# Side-chain swaps in a minibinder against CheD

The starting design is a 64-residue minibinder that lays its first helix across loops and helices of bacterial CheD, a probable chemoreceptor glutamine deamidase.

Target: MHDIRVEMADFKTAASPANLIAAAVGSCVAVCLYDSQKKLGGLAHVMLPHSKDAKAFNPNRFANLAVVEMINQLEKLGAQREFLEAKIVGGANLFPFLLKNDEEQMGFRNVVAVKEILNEMAVRIINEHVGGNLGRSVKFSLETGTVTVEIKI

Starting binder: MIELFKENGDFVVRLDEEEYKGLSSHDLLNIAFDYLREKAPPSELGKSFDIEKVDDYTWRFKPR

Modelled complex:
Amino acid sequence: MHDIRVEMADFKTAASPANLIAAAVGSCVAVCLYDSQKKLGGLAHVMLPHSKDAKAFNPNRFANLAVVEMINQLEKLGAQREFLEAKIVGGANLFPFLLKNDEEQMGFRNVVAVKEILNEMAVRIINEHVGGNLGRSVKFSLETGTVTVEIKI
Amino acid sequence: MIELFKENGDFVVRLDEEEYKGLSSHDLLNIAFDYLREKAPPSELGKSFDIEKVDDYTWRFKPR
């Protein structure tokens, strides 16, 4: 009953009790932020690594823009930056046989972009389940801070 | 905006040109397939697909 679905190119924030769900994470990255003291969190389902244009159409699809906005919204709700911790999931390479440089694969670029912006915002990544060739589903419990990952094809 | 259609047993994913202009064909394919996986019934997702680029912003996934 308290499940909140986070679709591609979107993020949601909530307070405990709630679950945030990203059902089909392929080359996208699910960025889960949690303040365990306030039991506040968010999940961003980012699909593109970077935009230099802060006025880009649908900025939440970009890792660097969505993560910043989600942190800002969490802080407005009472989260403290110093207590925010990140868990990230996704960044799969769903088409490994298409002969592109691995570092040019969208999943890899998304993970790199997420790690870069979290570092710039001084939010520590405490766990990750990234890369590989298989999609995932993500359930993020705001009651416990647990991120449950299920492999999906 | 991304759209998913079913045509003659195939899945067709169309990405808005303005939102996604400037991305490579490989990037667009990844987005289209991610979207298919998010929106299509789970019963369809275990199948192999032949992939056709219909145009710069449209991809067809043909179940084998």
């Amino acid at each position: 009953m308290h499940d909140i679905r986070v679709e591609m190119a979107d993020f949601k924030t909530a307070a405990s009790p709630a679950n945030l769900i990203a059902a089909a994470v392929g080359s996208c990255v699910a960025v889960c932020l949690y303040d365990s003291q306030k039991k506040l969190g968010g999940l961003a389902h980012v699909m593109l690594p970077h935009s230099k244009d802060a006025k880009a159409f649908n900025p939440n699809r970009f890792a660097n823009l969505a993560v910043v906005e989600m942190i800002n919204q969490l802080e407005k709700l009472g989260a403290q930056r110093e207590f925010l911790e990140a868990k990230i999931v996704g960044g799969a390479n769903l088409f490994p046989f298409l002969l592109k440089n691995d570092e040019e694969q969208m999943g890899f670029r998304n993970v790199v972009a997420v790690k870069e912006i979290l570092n710039e915002m001084a939010v520590r990544i405490i766990n990750e389940h990234v890369g590989g060739n298989l999609g995932r589903s993500v359930k993020f419990s705001l009651e416990t801070g647990t991120v449950t990952v299920e492999i999906k094809i | 905006m991304i759209e998913l259609f079913k045509e003659n047993g195939d899945f067709v994913v169309r990405l808005d040109e303005e939102e996604y202009k400037g991305l490579s064909s490989h990037d667009l394919l990844n987005i289209a397939f991610d979207y298919l996986r998010e929106k299509a019934p789970p019963s369809e997702l275990g199948k192999s697909f032949d992939i056709e680029k219909v145009d710069d912003y449209t991809w067809r996934f043909k179940p084998r």

Binder Leu29 and Phe33 rest on target Phe95, while Asp34 hydrogen-bonds to target Ser27. In the preceding binder loop, Tyr20 and Leu23 lie against target Leu48.

All structures and binding outcomes here are computed, not measured. Each variant is built on the baseline, the best design so far. Swapped residues are the binder's, and their partners are the target's.

## His26Phe, Asn30Glu, Lys47Arg

His26 touches Leu98 and hydrogen-bonds to Gln105, Asn30 rests on Ser27, Phe95 and Met106, and Lys47 has no stable partner. The model says these swaps greatly weaken the interface. No reliable pose emerges, so the cause is unclear.

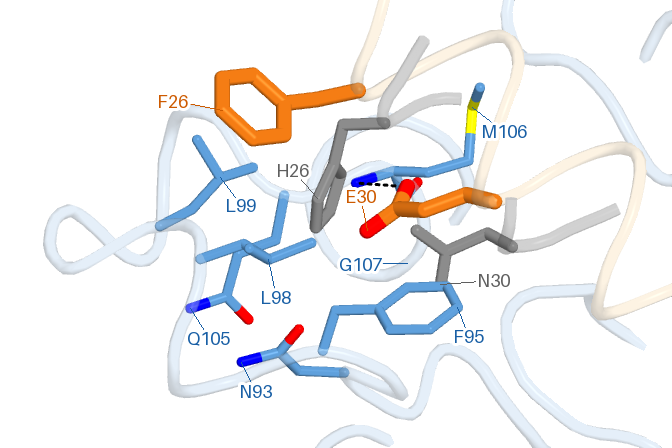
Asn30Glu and His26Phe near target Phe95, Leu98 and Gln105, with old side chains gray, new ones orange and target residues blue. Only one of the repeated predictions is pictured each time, with dashes for its possible hydrogen bonds; only those that persist from model to model count as bonds in the text.

## Leu23Ile

Leu23 lies against Leu48. Predicted affinity falls below the baseline. Isoleucine keeps the same partner, so the contacts do not explain the loss.

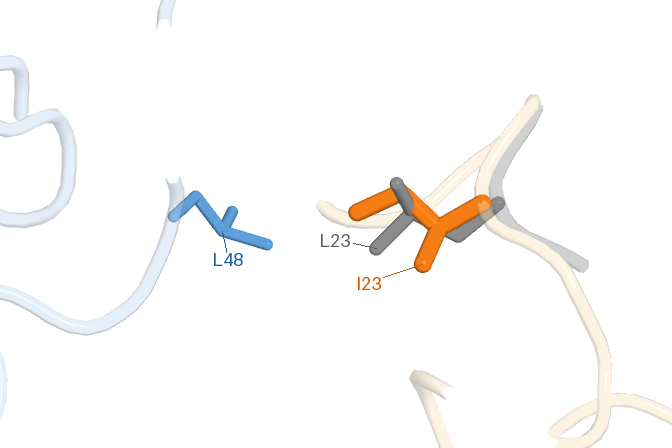
Leu23Ile beside target Leu48.

## Glu19Met, Asp27Met, Arg37Val

Glu19 touches Phe57 and bonds to Arg61 through its backbone. Asp27 touches Met106 and pairs with Arg109, while Arg37 grazes Ala24, Lys152 and their neighbors. The set seems to hurt predicted binding. The methionines keep their predecessors' partners and Val37 meets Ala24, but the Arg109 salt bridge is gone, one plausible cost.

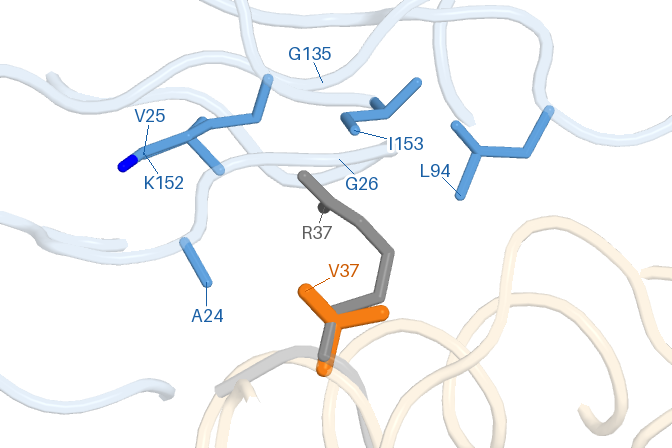
Arg37Val near target Ala24 and Lys152.

## Asn30Glu, Tyr35Ile, Leu45Asp

Asn30 sits against Ser27, Phe95 and Met106, Tyr35 covers Met8, and Leu45 brushes Ile153. The modelled interface is much weaker. Glu30 bonds to the Leu94 backbone, but Ile35 hardly reaches Met8 and Asp45 has no lasting contact. Reduced hydrophobic packing may be responsible.

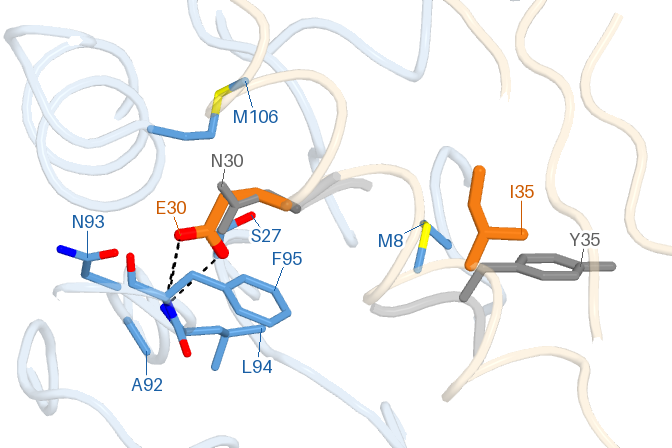
Asn30Glu and Tyr35Ile with target Met8, Leu94 and Phe95.

## Asn30Glu

This variant changes only Asn30, the neighbor of Ser27, Phe95 and Met106. Predicted affinity is about the same, and the baseline stays. Glu30 gains hydrogen bonds to the Leu94 and Phe95 backbone but leaves Met106, perhaps an even trade. This suggests that the large losses in earlier variants carrying it involve the accompanying swaps.

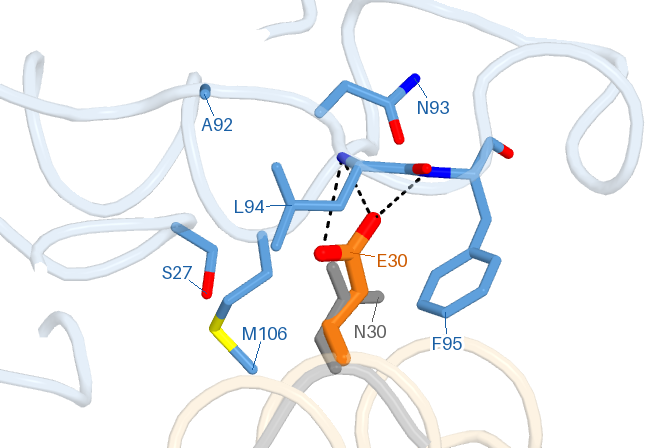
Asn30Glu beside target Ser27, Leu94 and Phe95.

## Glu19Ser, Leu29Arg, Lys39Pro

Glu19 meets Phe57 and Arg61, Leu29 rests on Phe95, and Lys39 forms a salt bridge with Glu7. Together the swaps appear to hurt predicted binding badly. The model finds no dependable pose. A charge on a hydrophobic patch and a proline in the helix are both suspects.

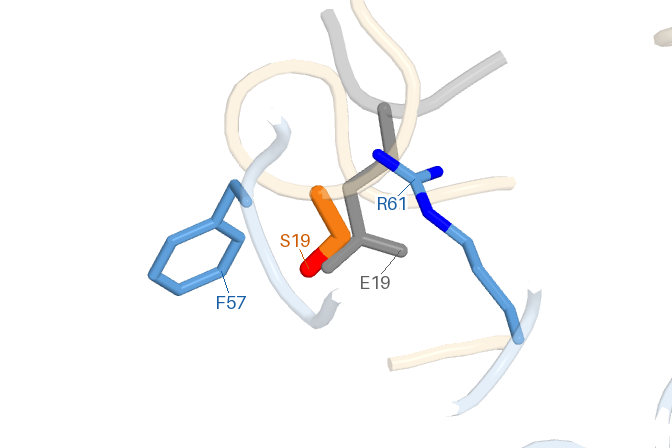
Glu19Ser near target Phe57 and Arg61.

## Leu23Glu, Glu38Lys, Lys39Thr

Leu23 touches Leu48, and Lys39 pairs with Glu7. Glu38 lies near that same negative charge and bonds to the Met8 backbone. The model predicts a far weaker interface. With no trustworthy pose, lost hydrophobic contact and lost polar bonds cannot be weighed separately.

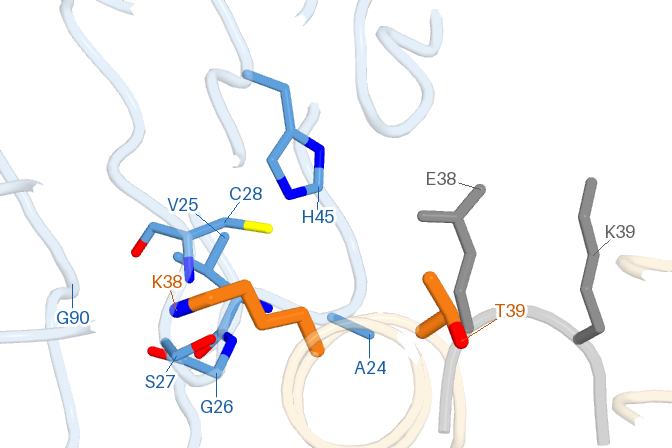
Glu38Lys and Lys39Thr overlaid on the earlier design's pose, near target Ala24, Ser27 and His45.

## Arg37Asp

Arg37 skims a patch that includes Ala24, Arg136 and Lys152. Predicted affinity improves, making this the new baseline. Asp37 sits against Ala24 and forms a salt bridge with Lys152. Reversing the charge probably turns repulsion from this basic patch into attraction.

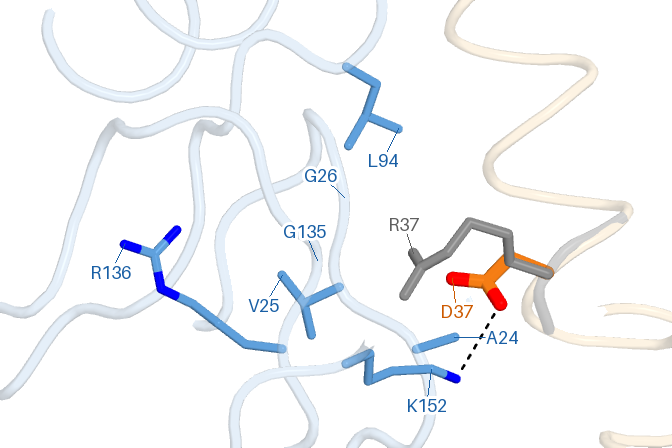
Arg37Asp with target Ala24, Arg136 and Lys152.

## Asn30Glu, Lys39Gln, Gly46Pro

Asn30 now touches Ser27 and Phe95, Lys39 pairs with Glu7, and Gly46 has no regular partner. The combination seems to help predicted binding, and all three swaps carry forward.

Glu30 again bonds to the Leu94 and Phe95 backbone, while Gln39 only brushes Glu7. Pro46 makes no consistent contact, though it may stiffen its loop. Since Asn30Glu alone was neutral earlier, it cannot simply take the credit.

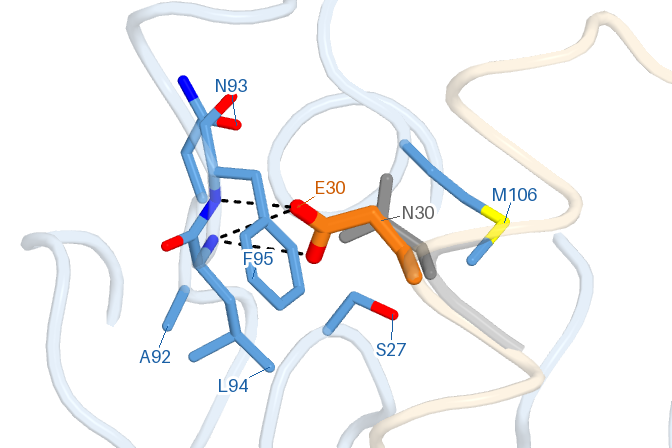
Asn30Glu among target Ser27, Asn93, Leu94 and Phe95.

## Glu18Tyr, Glu30Gln, Glu38Met

Glu18 has no settled contact, Glu30 bonds to the Leu94 and Phe95 backbone, and Glu38 engages Arg5, Glu7 and Met8. The modelled interface weakens sharply.

Tyr18 finds no partner. Gln30 bonds to Asn93 and Leu94 but loses Phe95, and Met38 merely grazes Leu94. Binder His26 also loses its bond to Phe95. The missing hydrogen bonds are a likely cause.

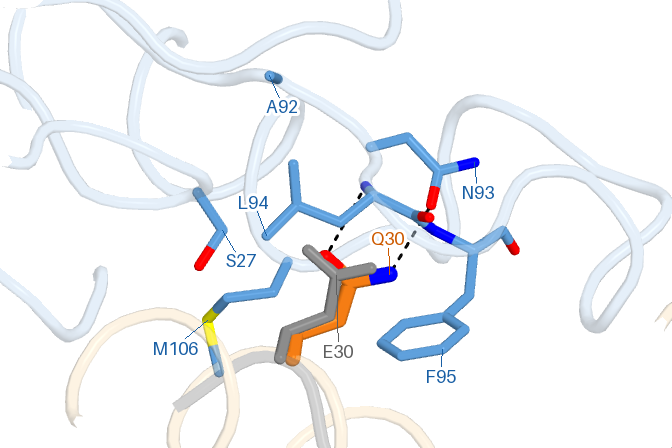
Glu30Gln near target Asn93, Leu94 and Phe95.

## Glu38Asp, Glu44Phe, Lys47Arg

Glu38 bonds to Arg5 and Met8 but sits close to the like-charged Glu7. Glu44 and Lys47 lack stable partners. Predicted affinity rises, and all three swaps join the baseline.

The shorter Asp38 keeps those hydrogen bonds, clears Glu7 and forms a salt bridge with Arg5. Phe44 and Arg47 brush Lys152 and Ile153 respectively, and binder Ser43 gains a bond to Lys152. Better charge matching may contribute, although no swap is isolated.

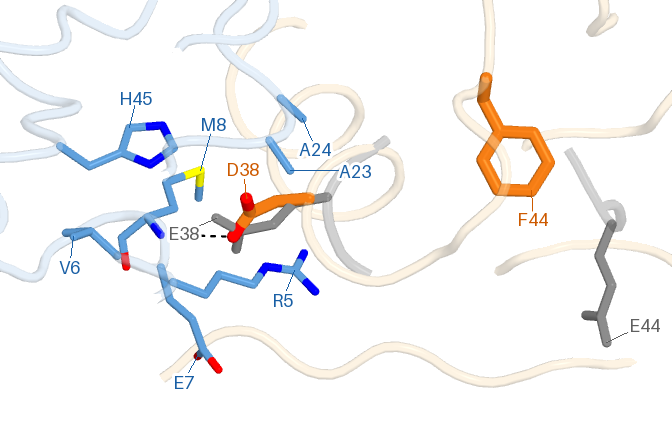
Glu38Asp and Glu44Phe, shown with target Arg5, Glu7 and Met8.

## Asp34Pro

Asp34 hydrogen-bonds to the backbone of Gly26 and Ser27 and to the Ser27 side chain, and touches Cys28. The swap appears very damaging to predicted binding. No credible pose results. Proline cannot reproduce these bonds and may also bend the helix.

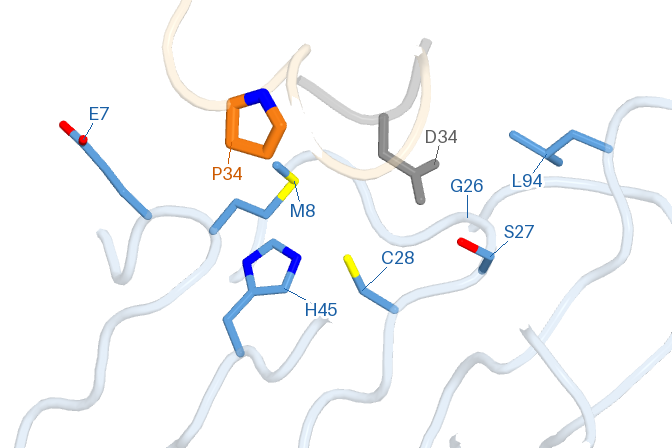
Asp34Pro overlaid on the earlier design's pose, near target Gly26, Ser27 and Cys28.

## Asp34Met

Methionine replaces the same aspartate at the Gly26–Cys28 loop. The model says the interface weakens. Met34 fits against Met8 and the loop but makes no hydrogen bonds, suggesting that packing does not make up for them.

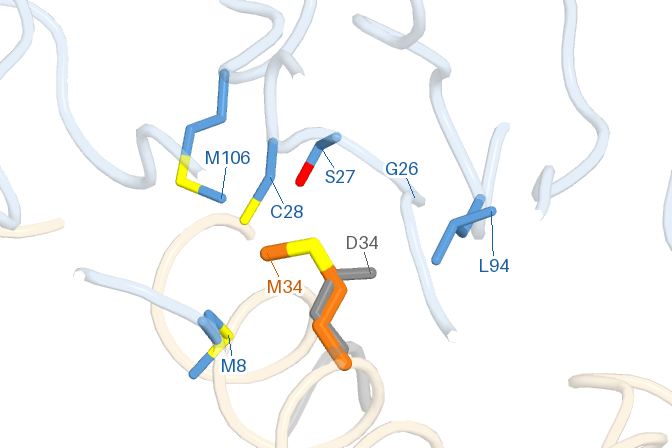
Asp34Met with target Met8, Gly26, Ser27 and Cys28.

## Tyr20Ser, Asp37Tyr, Phe61Ile

Tyr20 lies on Met47, Leu48 and Arg61, Asp37 pairs with Lys152, and binder Phe61 grazes Phe95. Predicted affinity drops far below the baseline.

The pose shifts, and Ser20 and Ile61 lose touch with the target. Tyr37 spreads over Ala24, Leu94 and nearby residues and bonds to the Lys152 backbone. That apparently cannot offset the lost salt bridge and aromatic packing.

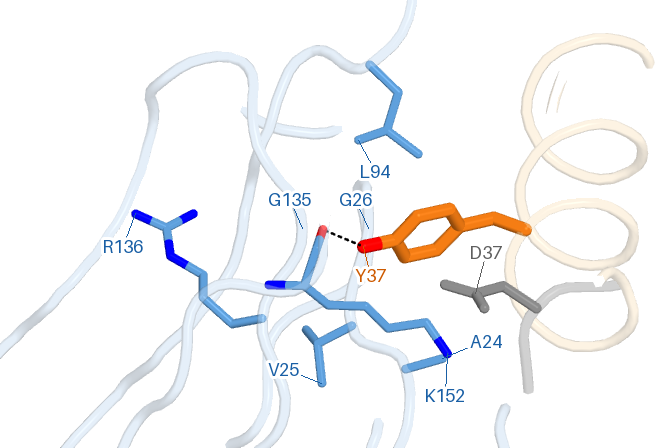
Asp37Tyr among target Ala24, Leu94 and Lys152.

## Tyr20Val, Glu30Arg, Ile31Met

Tyr20 covers Met47, Leu48 and Arg61, Glu30 bonds to the Leu94 and Phe95 backbone, and Ile31 touches Met47 and Met106. These swaps seem to hurt predicted binding severely. The model cannot place the binder reliably. Arginine would suit backbone NH groups poorly, but the other swaps could also matter.

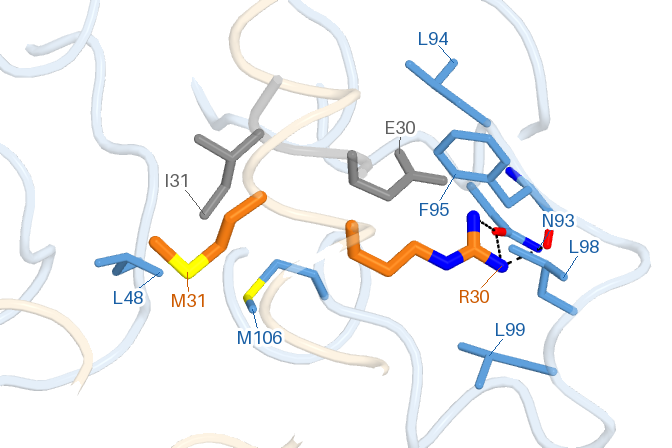
Glu30Arg and Ile31Met near target Leu48, Phe95 and Met106.

## Asp34Tyr

Here an aromatic ring replaces Asp34, which bonds to Gly26 and Ser27. The modelled interface is far weaker. Tyr34 touches Met8, Gly26 and Cys28 without those bonds, and binder Asp38 loses its bond to Met8 and nears Glu7. As with proline and methionine, losing the carboxylate probably matters, and bulk may add to the cost.

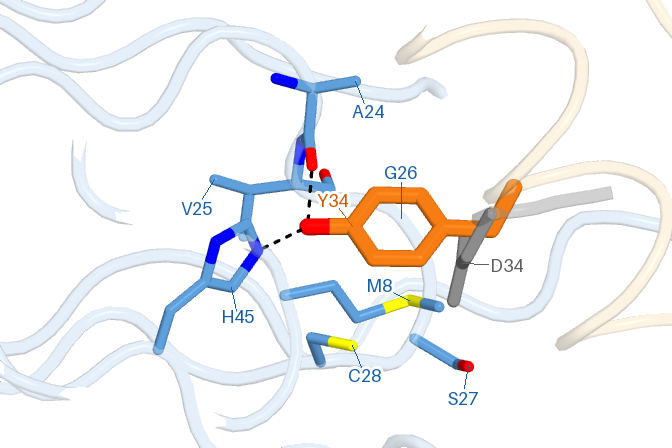
Asp34Tyr beside target Met8, Gly26 and Cys28.

## Leu29Trp

Leu29 rests on Phe95. Predicted affinity falls steeply. Trp29 reaches both Phe95 and Leu98, but binder His26 loses its contacts with both, so the larger ring may be crowding out its neighbor.

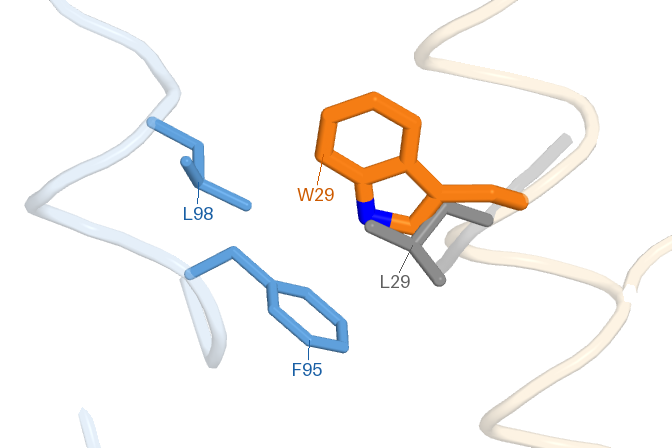
Leu29Trp with target Phe95 and Leu98.

## The final design

The best design carries Asn30Glu, Arg37Asp, Glu38Asp, Lys39Gln, Glu44Phe, Gly46Pro and Lys47Arg. It is predicted to bind far better than the start, with a confidently modelled interface. In this complex, binder Pro46 also meets target Leu94 and Phe95.

Final binder: MIELFKENGDFVVRLDEEEYKGLSSHDLLEIAFDYLDDQAPPSFLPRSFDIEKVDDYTWRFKPR

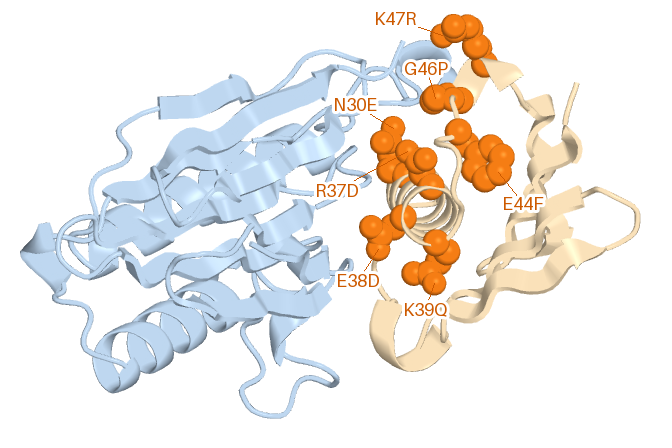
The whole final complex, with the target pale blue, the binder pale orange and side chains that differ from the start as orange spheres.

## What this target wants

The predictions favor an acidic face on the binder helix. Single swaps best support Asp34, bonded to target Gly26 and Ser27, and Asp37, paired with target Lys152. Evidence is less direct for Glu30 at the target's Leu94–Phe95 backbone, Asp38 at Arg5, and Asp27 at Arg109.

Around these, the predictions favor fitted hydrophobic side chains: Leu23 on target Leu48 and Leu29 on target Phe95. Binder Tyr20, Ile31, Phe33 and Tyr35 also supply packing, though none is tested alone.

They disfavor proline or large uncharged side chains at binder position 34, arginine at 37, tryptophan at 29 and isoleucine at 23. Touching more of the target tends not to pay when it costs hydrogen bonds or salt bridges.